# Mutating a nanobody against an Alkalibacillus thioredoxin family protein

The target was a thioredoxin family protein from Alkalibacillus.

Target sequence: MSQTETLQSIEEVRAFVAENDHALLFISSQGCSVCSALWPRIQDELETYDNIALGYVDVDEVKEVSGEYLVFTAPITLVFQNQKEVMREDRFIRIEAFSEKMDLMLT

Starting nanobody, numbered sequentially along the chain: QVQLQESGGGLVQAGGSLRLSCAASGTLFSYFDMGWYRQAPGKERELVAGISTDGTTNYADSVKSRFTISRDNAKNTVYLQMNSLKPEDTAVYYCAATRMGLAPKGYWGQGTQVTVSS

Backbone model:
Amino acid sequence: MSQTETLQSIEEVRAFVAENDHALLFISSQGCSVCSALWPRIQDELETYDNIALGYVDVDEVKEVSGEYLVFTAPITLVFQNQKEVMREDRFIRIEAFSEKMDLMLT
Amino acid sequence: QVQLQESGGGLVQAGGSLRLSCAASGTLFSYFDMGWYRQAPGKERELVAGISTDGTTNYADSVKSRFTISRDNAKNTVYLQMNSLKPEDTAVYYCAATRMGLAPKGYWGQGTQVTVSS
């Protein structure tokens, strides 16, 4: 089962990416209904993997992520492999294609 | 490859206006989300405004209602209209671009100085 964290500072975000061989950051914002709908779907799709960490970030609370990770809008899903960003998806993410890419990466 | 070049910066008096342009070369810019960032001396770079491929915009609270981002995909250009400028808006302004999918890349312009005098 994948592990989920809420990250509340840029230091926590950096540590999260550094400490996990596979990491996903979900970048949300206040009042984002698309974000509220999408985040549970991302968690469900990755539920069965135990080798990826999932991190939730509210960009309104951790403003530094927008500059550090080129986050222009919310939601944005960032995937890191060995501390390198390897996938980036906005609200138009196609879940089935995303799941296929994640399966190739994690298995 | 994408190359980004900003223009339109300069010195302006408080209450004035400037329009920044960012011209992209090397590929069709319509596939990219675009943003304007700024960095004042001694401060971290902050997002000012973003515009997605579908035209959805996002603004920092400090610039809402005063700044407007727009894009012209036929000209591969993004604009930042800055009205009611304040000395606090003084910074180097950078255009940035990214696209979605596997192996994403970020591109930055060289920056243009905006100085707002009181």

All structures and outcomes here were computed, and none was confirmed by experiment.

## 1. R99→I

R99, in the binder's CDR3, only grazed target R88. With R99→I in place, the target was predicted to be engaged far worse than by the starting design, which remained the current lead. The candidate had no reliable pose. So faint a contact could not explain this, though arginine may have supported the loop's shape.

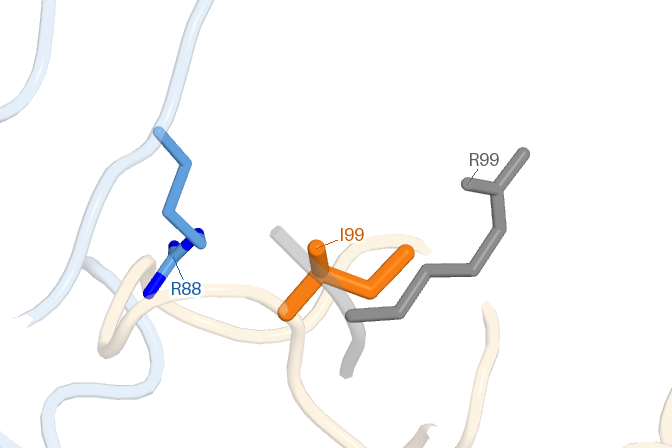
R99→I overlaid on the starting pose near target R88, with the old side chain gray, the new one orange and target residues blue. Each close-up shows one of several predicted models, with close polar atoms joined by dashes; a bond that most other predictions lack is treated as absent in the text.

## 2. D54→Y, M100→T and A103→N

In CDR2, D54 formed a salt bridge with target R91 and packed against F92. In CDR3, M100 touched target I76, R88, E89 and D90, while A103 made a backbone hydrogen bond with target V86.

The computed binding call was a gain, and this candidate became the current lead. Y54 kept only target F92, T100 gave up target I76, and N103 retained the backbone bond. Binder T56 lost its hydrogen bond to target R91, and binder A96 left target F72. Aromatic packing by Y54 may have compensated, but no mutation could be credited alone.

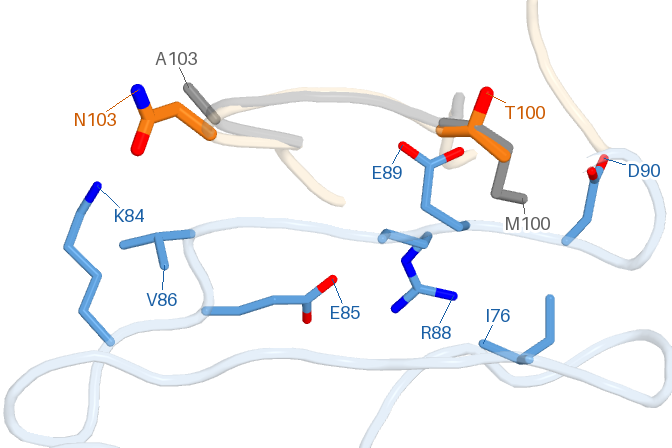
M100→T and A103→N beside target I76, V86, R88, E89 and D90.

## 3. S52→D

S52, in CDR2, had no lasting target contact. The binder bearing S52→D was predicted to engage the target more tightly than the current lead, and replaced it. D52 made no steady contact either, but its negative charge may have complemented nearby target R91, since electrostatic attraction acts without direct touch.

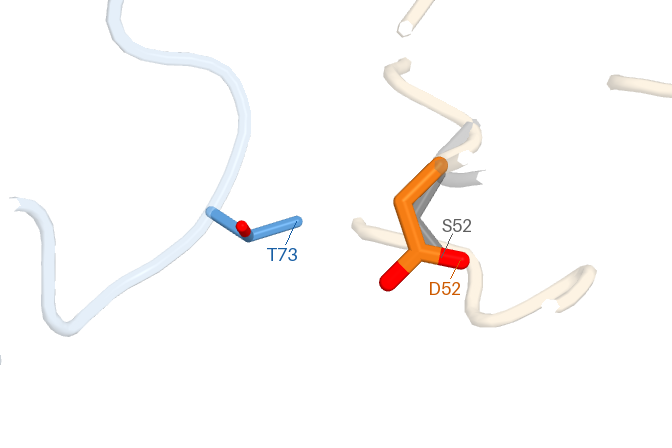
S52→D near target T73.

## 4. M34→V, T56→L and T98→M

M34 in CDR1 brushed target F72, T56 in CDR2 had no steady partner, and T98 in CDR3 lay against target L70, F72 and R88.

Where these mutations were made, predicted affinity was roughly preserved, so the current lead stayed. V34 and M98 kept the old contacts, and L56 reached target R91. Binder Y37 gained a hydrogen bond to target S66, while binder T100 lost target E89. Small gains and losses may have cancelled.

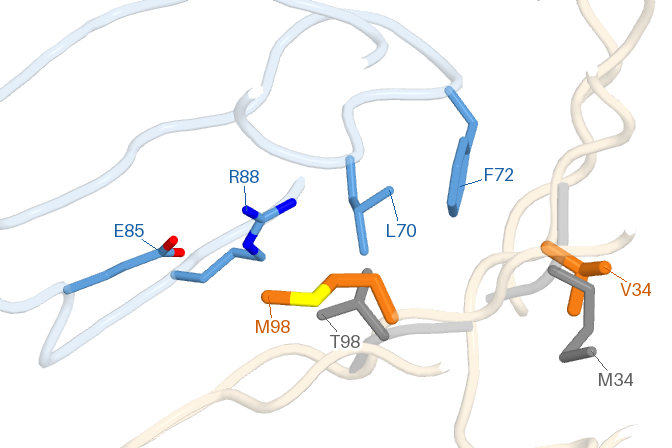
T98→M and M34→V with target L70, F72, E85 and R88.

## 5. F32→Y, M34→V and T98→M

F32, in CDR1, made no consistent target contact. As before, M34 skimmed target F72, and T98 met target L70, F72 and R88.

Together, the mutations stabilized the modelled complex, giving a new current lead. All three positions kept their contact patterns, while binder Y37 again bonded to target S66 and came away from target L70. Flexible methionine plausibly suited the hydrophobic patch around target F72. However, the comparison with candidate 4 suggested that Y32 helped, that L56 had masked a benefit, or both.

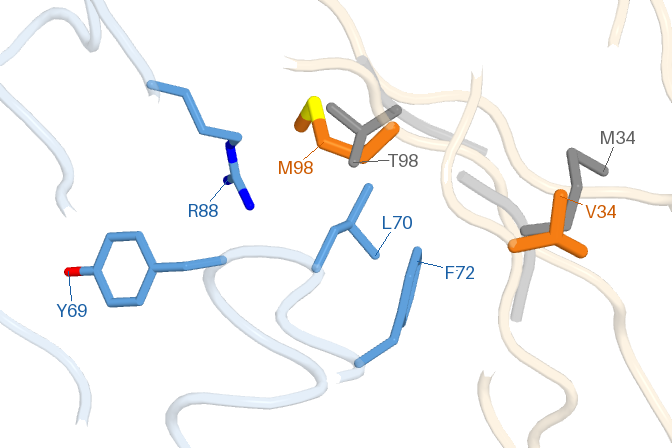
T98→M and M34→V with target Y69, L70, F72 and R88.

## 6. L102→I

L102, in CDR3, rested on target M87. One would have expected the L102→I variant to bind about as tightly as the current lead, which was retained. I102 also met target M87, although binder P104 lost target V86. Either hydrophobic isomer apparently served here.

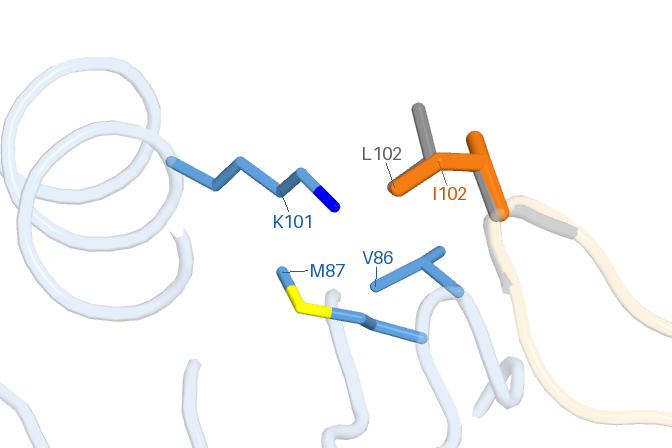
L102→I beside target V86, M87 and K101.

## 7. D33→K, T56→S and N103→E

D33, in CDR1, lay against target F72. In the current lead, T56 both touched and hydrogen-bonded to target R91, and N103 bonded to the backbone of target V86.

With these mutations in place, the target was engaged worse in the model, and the candidate was dropped. K33 added a salt bridge to target D90, and E103 kept the backbone bond while packing against target V86, but S56 scarcely reached target R91. That lost contact, or repulsion between E103 and target E85, may have outweighed the new bridge.

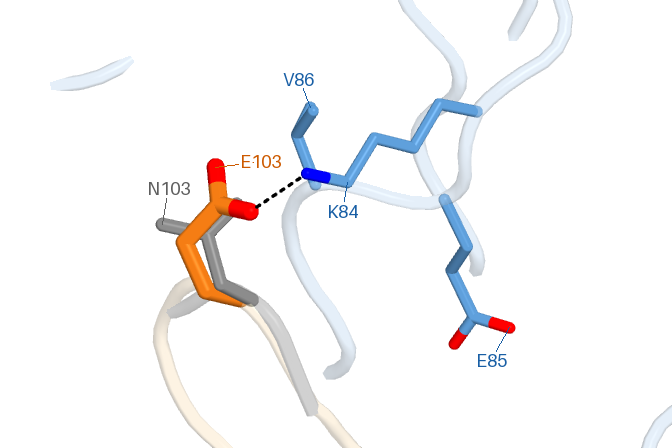
N103→E beside target K84, E85 and V86.

## 8. T56→L, N58→L and G101→D

All three binder residues made hydrogen bonds: T56 to target R91, N58 in CDR2 to the backbone of target F72, and G101 in CDR3, through its own backbone, to that of target R88.

The predicted binding call was a large loss, leaving the current lead in place. L56 and L58 touched target R91 and T73 respectively, but all three bonds vanished. Binder N103 also lost its bond to target V86, and binder T100 left target E89 and D90. Since L56 had been tolerated in candidate 4, the other mutations were likelier causes. Replacing glycine may have pried CDR3 off the target's strand.

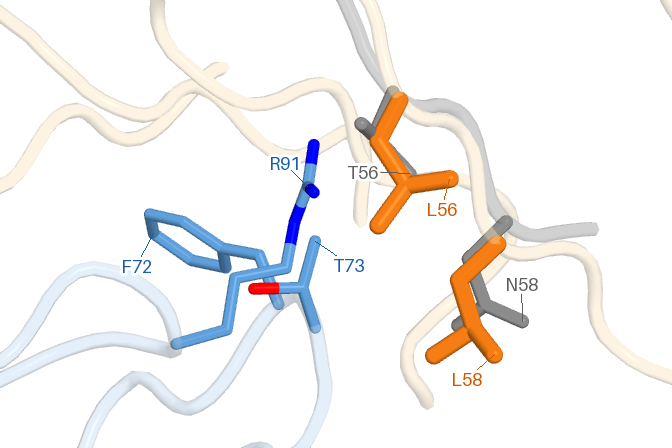
N58→L and T56→L with target F72, T73 and R91.

## 9. D52→E, T56→R and M98→V

D52 lightly touched target T73 and R91, T56 bonded to target R91, and M98 covered target L70, F72 and R88.

The binder bearing these mutations was predicted to engage the target about as tightly as the current lead, and was not adopted. E52 formed a hydrogen bond with target T73 and a salt bridge with target R91. R56 bonded to the backbone of target A74, and V98 kept methionine's partners. Placing positive R56 beside target R91 may have offset the added bonds.

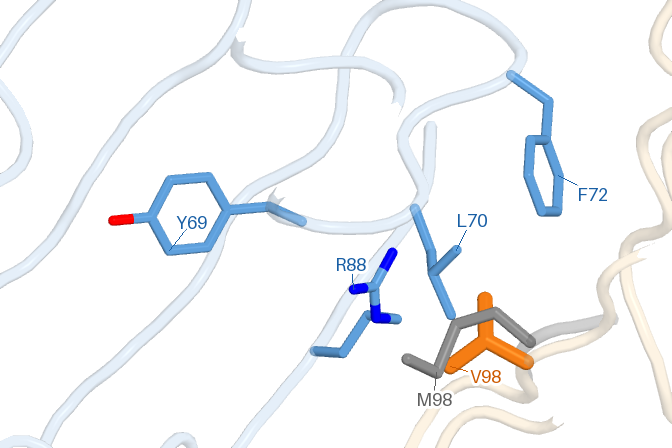
M98→V with target Y69, L70, F72 and R88.

## 10. V34→I, D52→R and Y107→M

Each old residue made only marginal contact: V34 with target F72, D52 with target T73 and R91, and Y107 in CDR3 with target L70.

Where these mutations were made, computed affinity fell steeply, and the candidate was discarded. R52 packed against target T73, while I34 and M107 stayed marginal. Charge reversal near target R91 was a plausible cause, consistent with the benefit of D52, though the other mutations could have contributed.

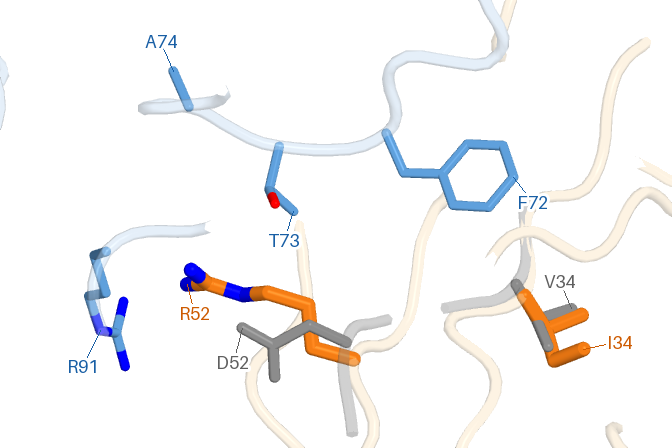
D52→R and V34→I with target F72, T73, A74 and R91.

## 11. N103→H

N103 held target V86 through a backbone hydrogen bond. The mutation left the modelled complex about as stable as before, and the current lead stood. H103 kept the bond and added packing against target V86. Because the bond used main-chain atoms, it probably allowed some choice of side chain.

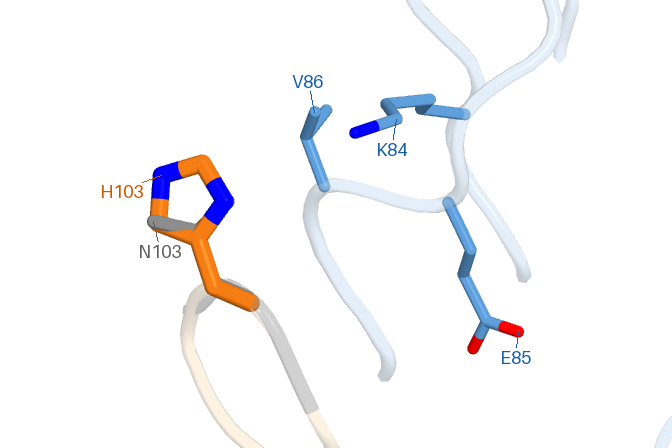
N103→H beside target K84, E85 and V86.

## 12. D33→L, Y54→N and A97→F

D33 contacted target F72, Y54 leaned on target F92, and A97 in CDR3 just reached target L70 and F72.

One would have expected this variant to bind far more weakly than the current lead, so it was set aside. L33 and N54 kept their partners, F97 merely grazed target F72, and binder Y37 lost a hydrogen bond to target S66. Bulky F97 may have distorted the base of CDR3, and losing the ring at 54 may have added to the cost.

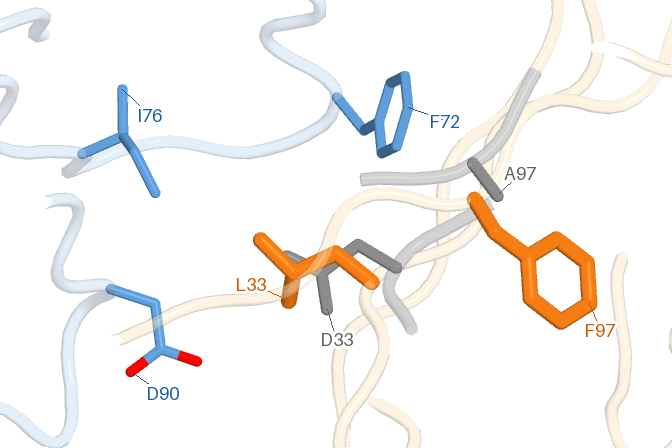
D33→L and A97→F with target F72, I76 and D90.

## 13. G106→R

G106, in CDR3, made slight contact with target L70. With G106→R in place, the target was predicted to be engaged worse than by the current lead, which was kept. R106 packed against target L70, but binder Y37 lost its packing with target S66 and G67, along with a hydrogen bond to S66. Although a few contacts appeared elsewhere, the long side chain probably shifted the framework on the target's helix.

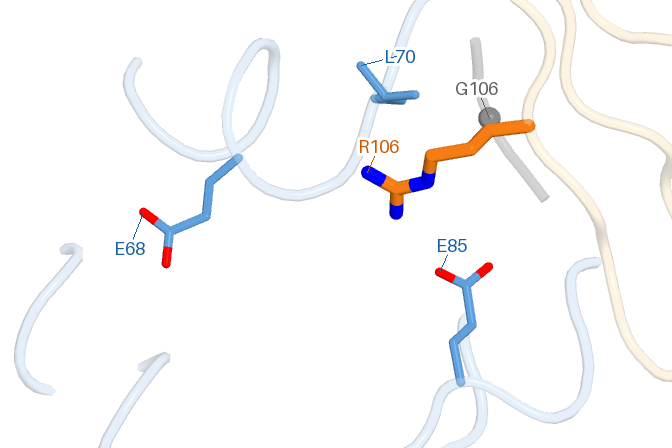
G106→R near target E68, L70 and E85.

## 14. Y54→V

Y54 sat against target F92. The computed binding call for Y54→V was a loss, so tyrosine stayed. V54 still touched target F92, and binder D52 gained a salt bridge to target R91. This single mutation suggested that a broad aromatic ring suited F92 better than a small branched side chain did.

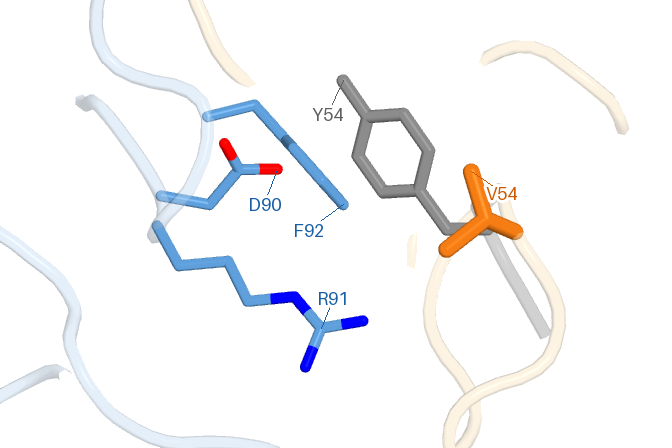
Y54→V with target D90, R91 and F92.

## 15. M98→W, N103→Y and Y107→L

M98 packed against target L70, F72 and R88, N103 bonded to target V86, and Y107 brushed target L70.

The binder bearing these mutations was predicted to engage the target far less tightly than the current lead, and was passed over. W98 and Y103 kept the earlier contacts, but L107 had no steady partner. Binder A96 lost target F72, and binder Y37 lost a bond to target S66. Tryptophan may have crowded a site that had accommodated threonine, methionine and valine.

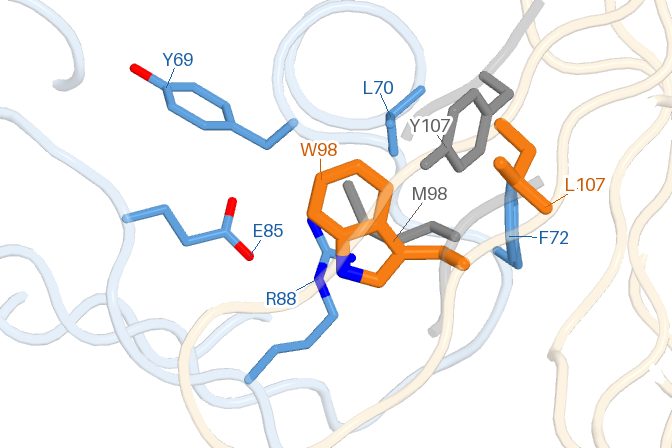
M98→W and Y107→L with target Y69, L70, F72, E85 and R88.

## 16. N58→V, M98→W and T100→Y

N58 bonded to the backbone of target F72, M98 met target L70, F72 and R88, and T100 lay along target R88, E89 and D90.

Where these mutations were made, predicted affinity dropped sharply, and the current lead was unchanged. No dependable pose emerged, so the new contacts were unknown. Valine could not supply asparagine's side-chain hydrogen bond, and two large rings may have overfilled the CDR3 interface.

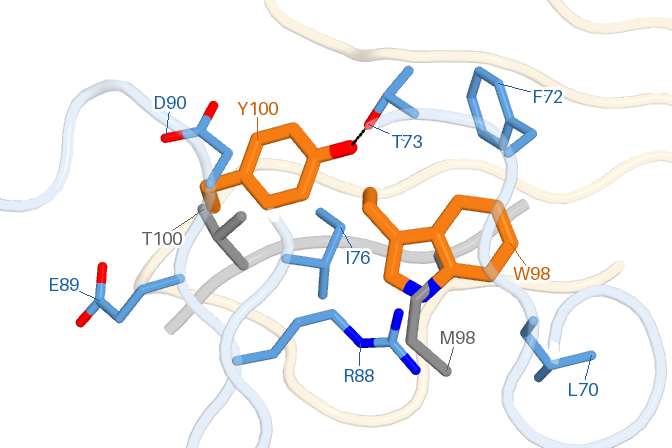
T100→Y and M98→W with target L70, F72, R88, E89 and D90.

## The final design and what the target wants

Candidate 5 was the best overall, carrying F32→Y, M34→V, S52→D, D54→Y, T98→M, M100→T and A103→N. It had a confidently modelled interface and was predicted to bind far better than the starting nanobody.

Final sequence: QVQLQESGGGLVQAGGSLRLSCAASGTLFSYYDVGWYRQAPGKERELVAGIDTYGTTNYADSVKSRFTISRDNAKNTVYLQMNSLKPEDTAVYYCAAMRTGLNPKGYWGQGTQVTVSS

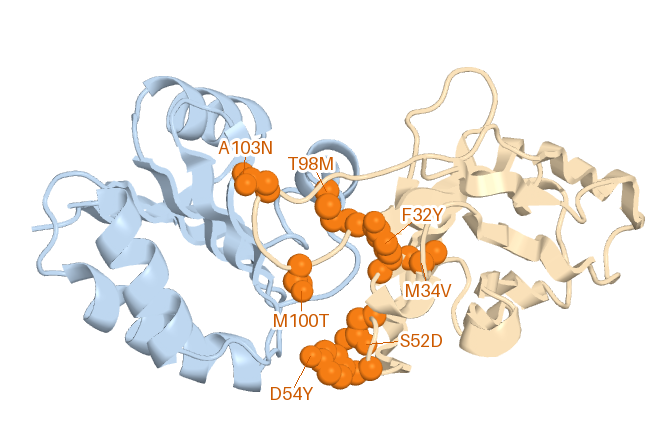
The final complex, with the target pale blue, the binder pale orange and the side chains that differ from the start as orange spheres.

The predictions favored a binder that surrounded target F72 with D33, Y37, L47, A96 and a medium-sized side chain at 98. Framework Y37 also hydrogen-bonded to target S66, and binder W108 covered target L70. In CDR2, they favored an acid at 52 near target R91, an aromatic ring at 54 against target F92, and hydrogen bonding from T56 and N58.

Along the target's V86–R88 strand, the favored CDR3 kept its backbone bonds through G101 and residue 103, where asparagine or histidine served. These were supported by compact T100, leucine or isoleucine at 102, and P104.

The predictions argued against R99→I, G106→R and Y54→V individually. With less certainty, because they came in combinations, they also disfavored positive charge at binder position 52, large rings at 97, 98 or 100, and replacement of N58 or G101. An added salt bridge or packing contact was not enough by itself to improve predicted binding.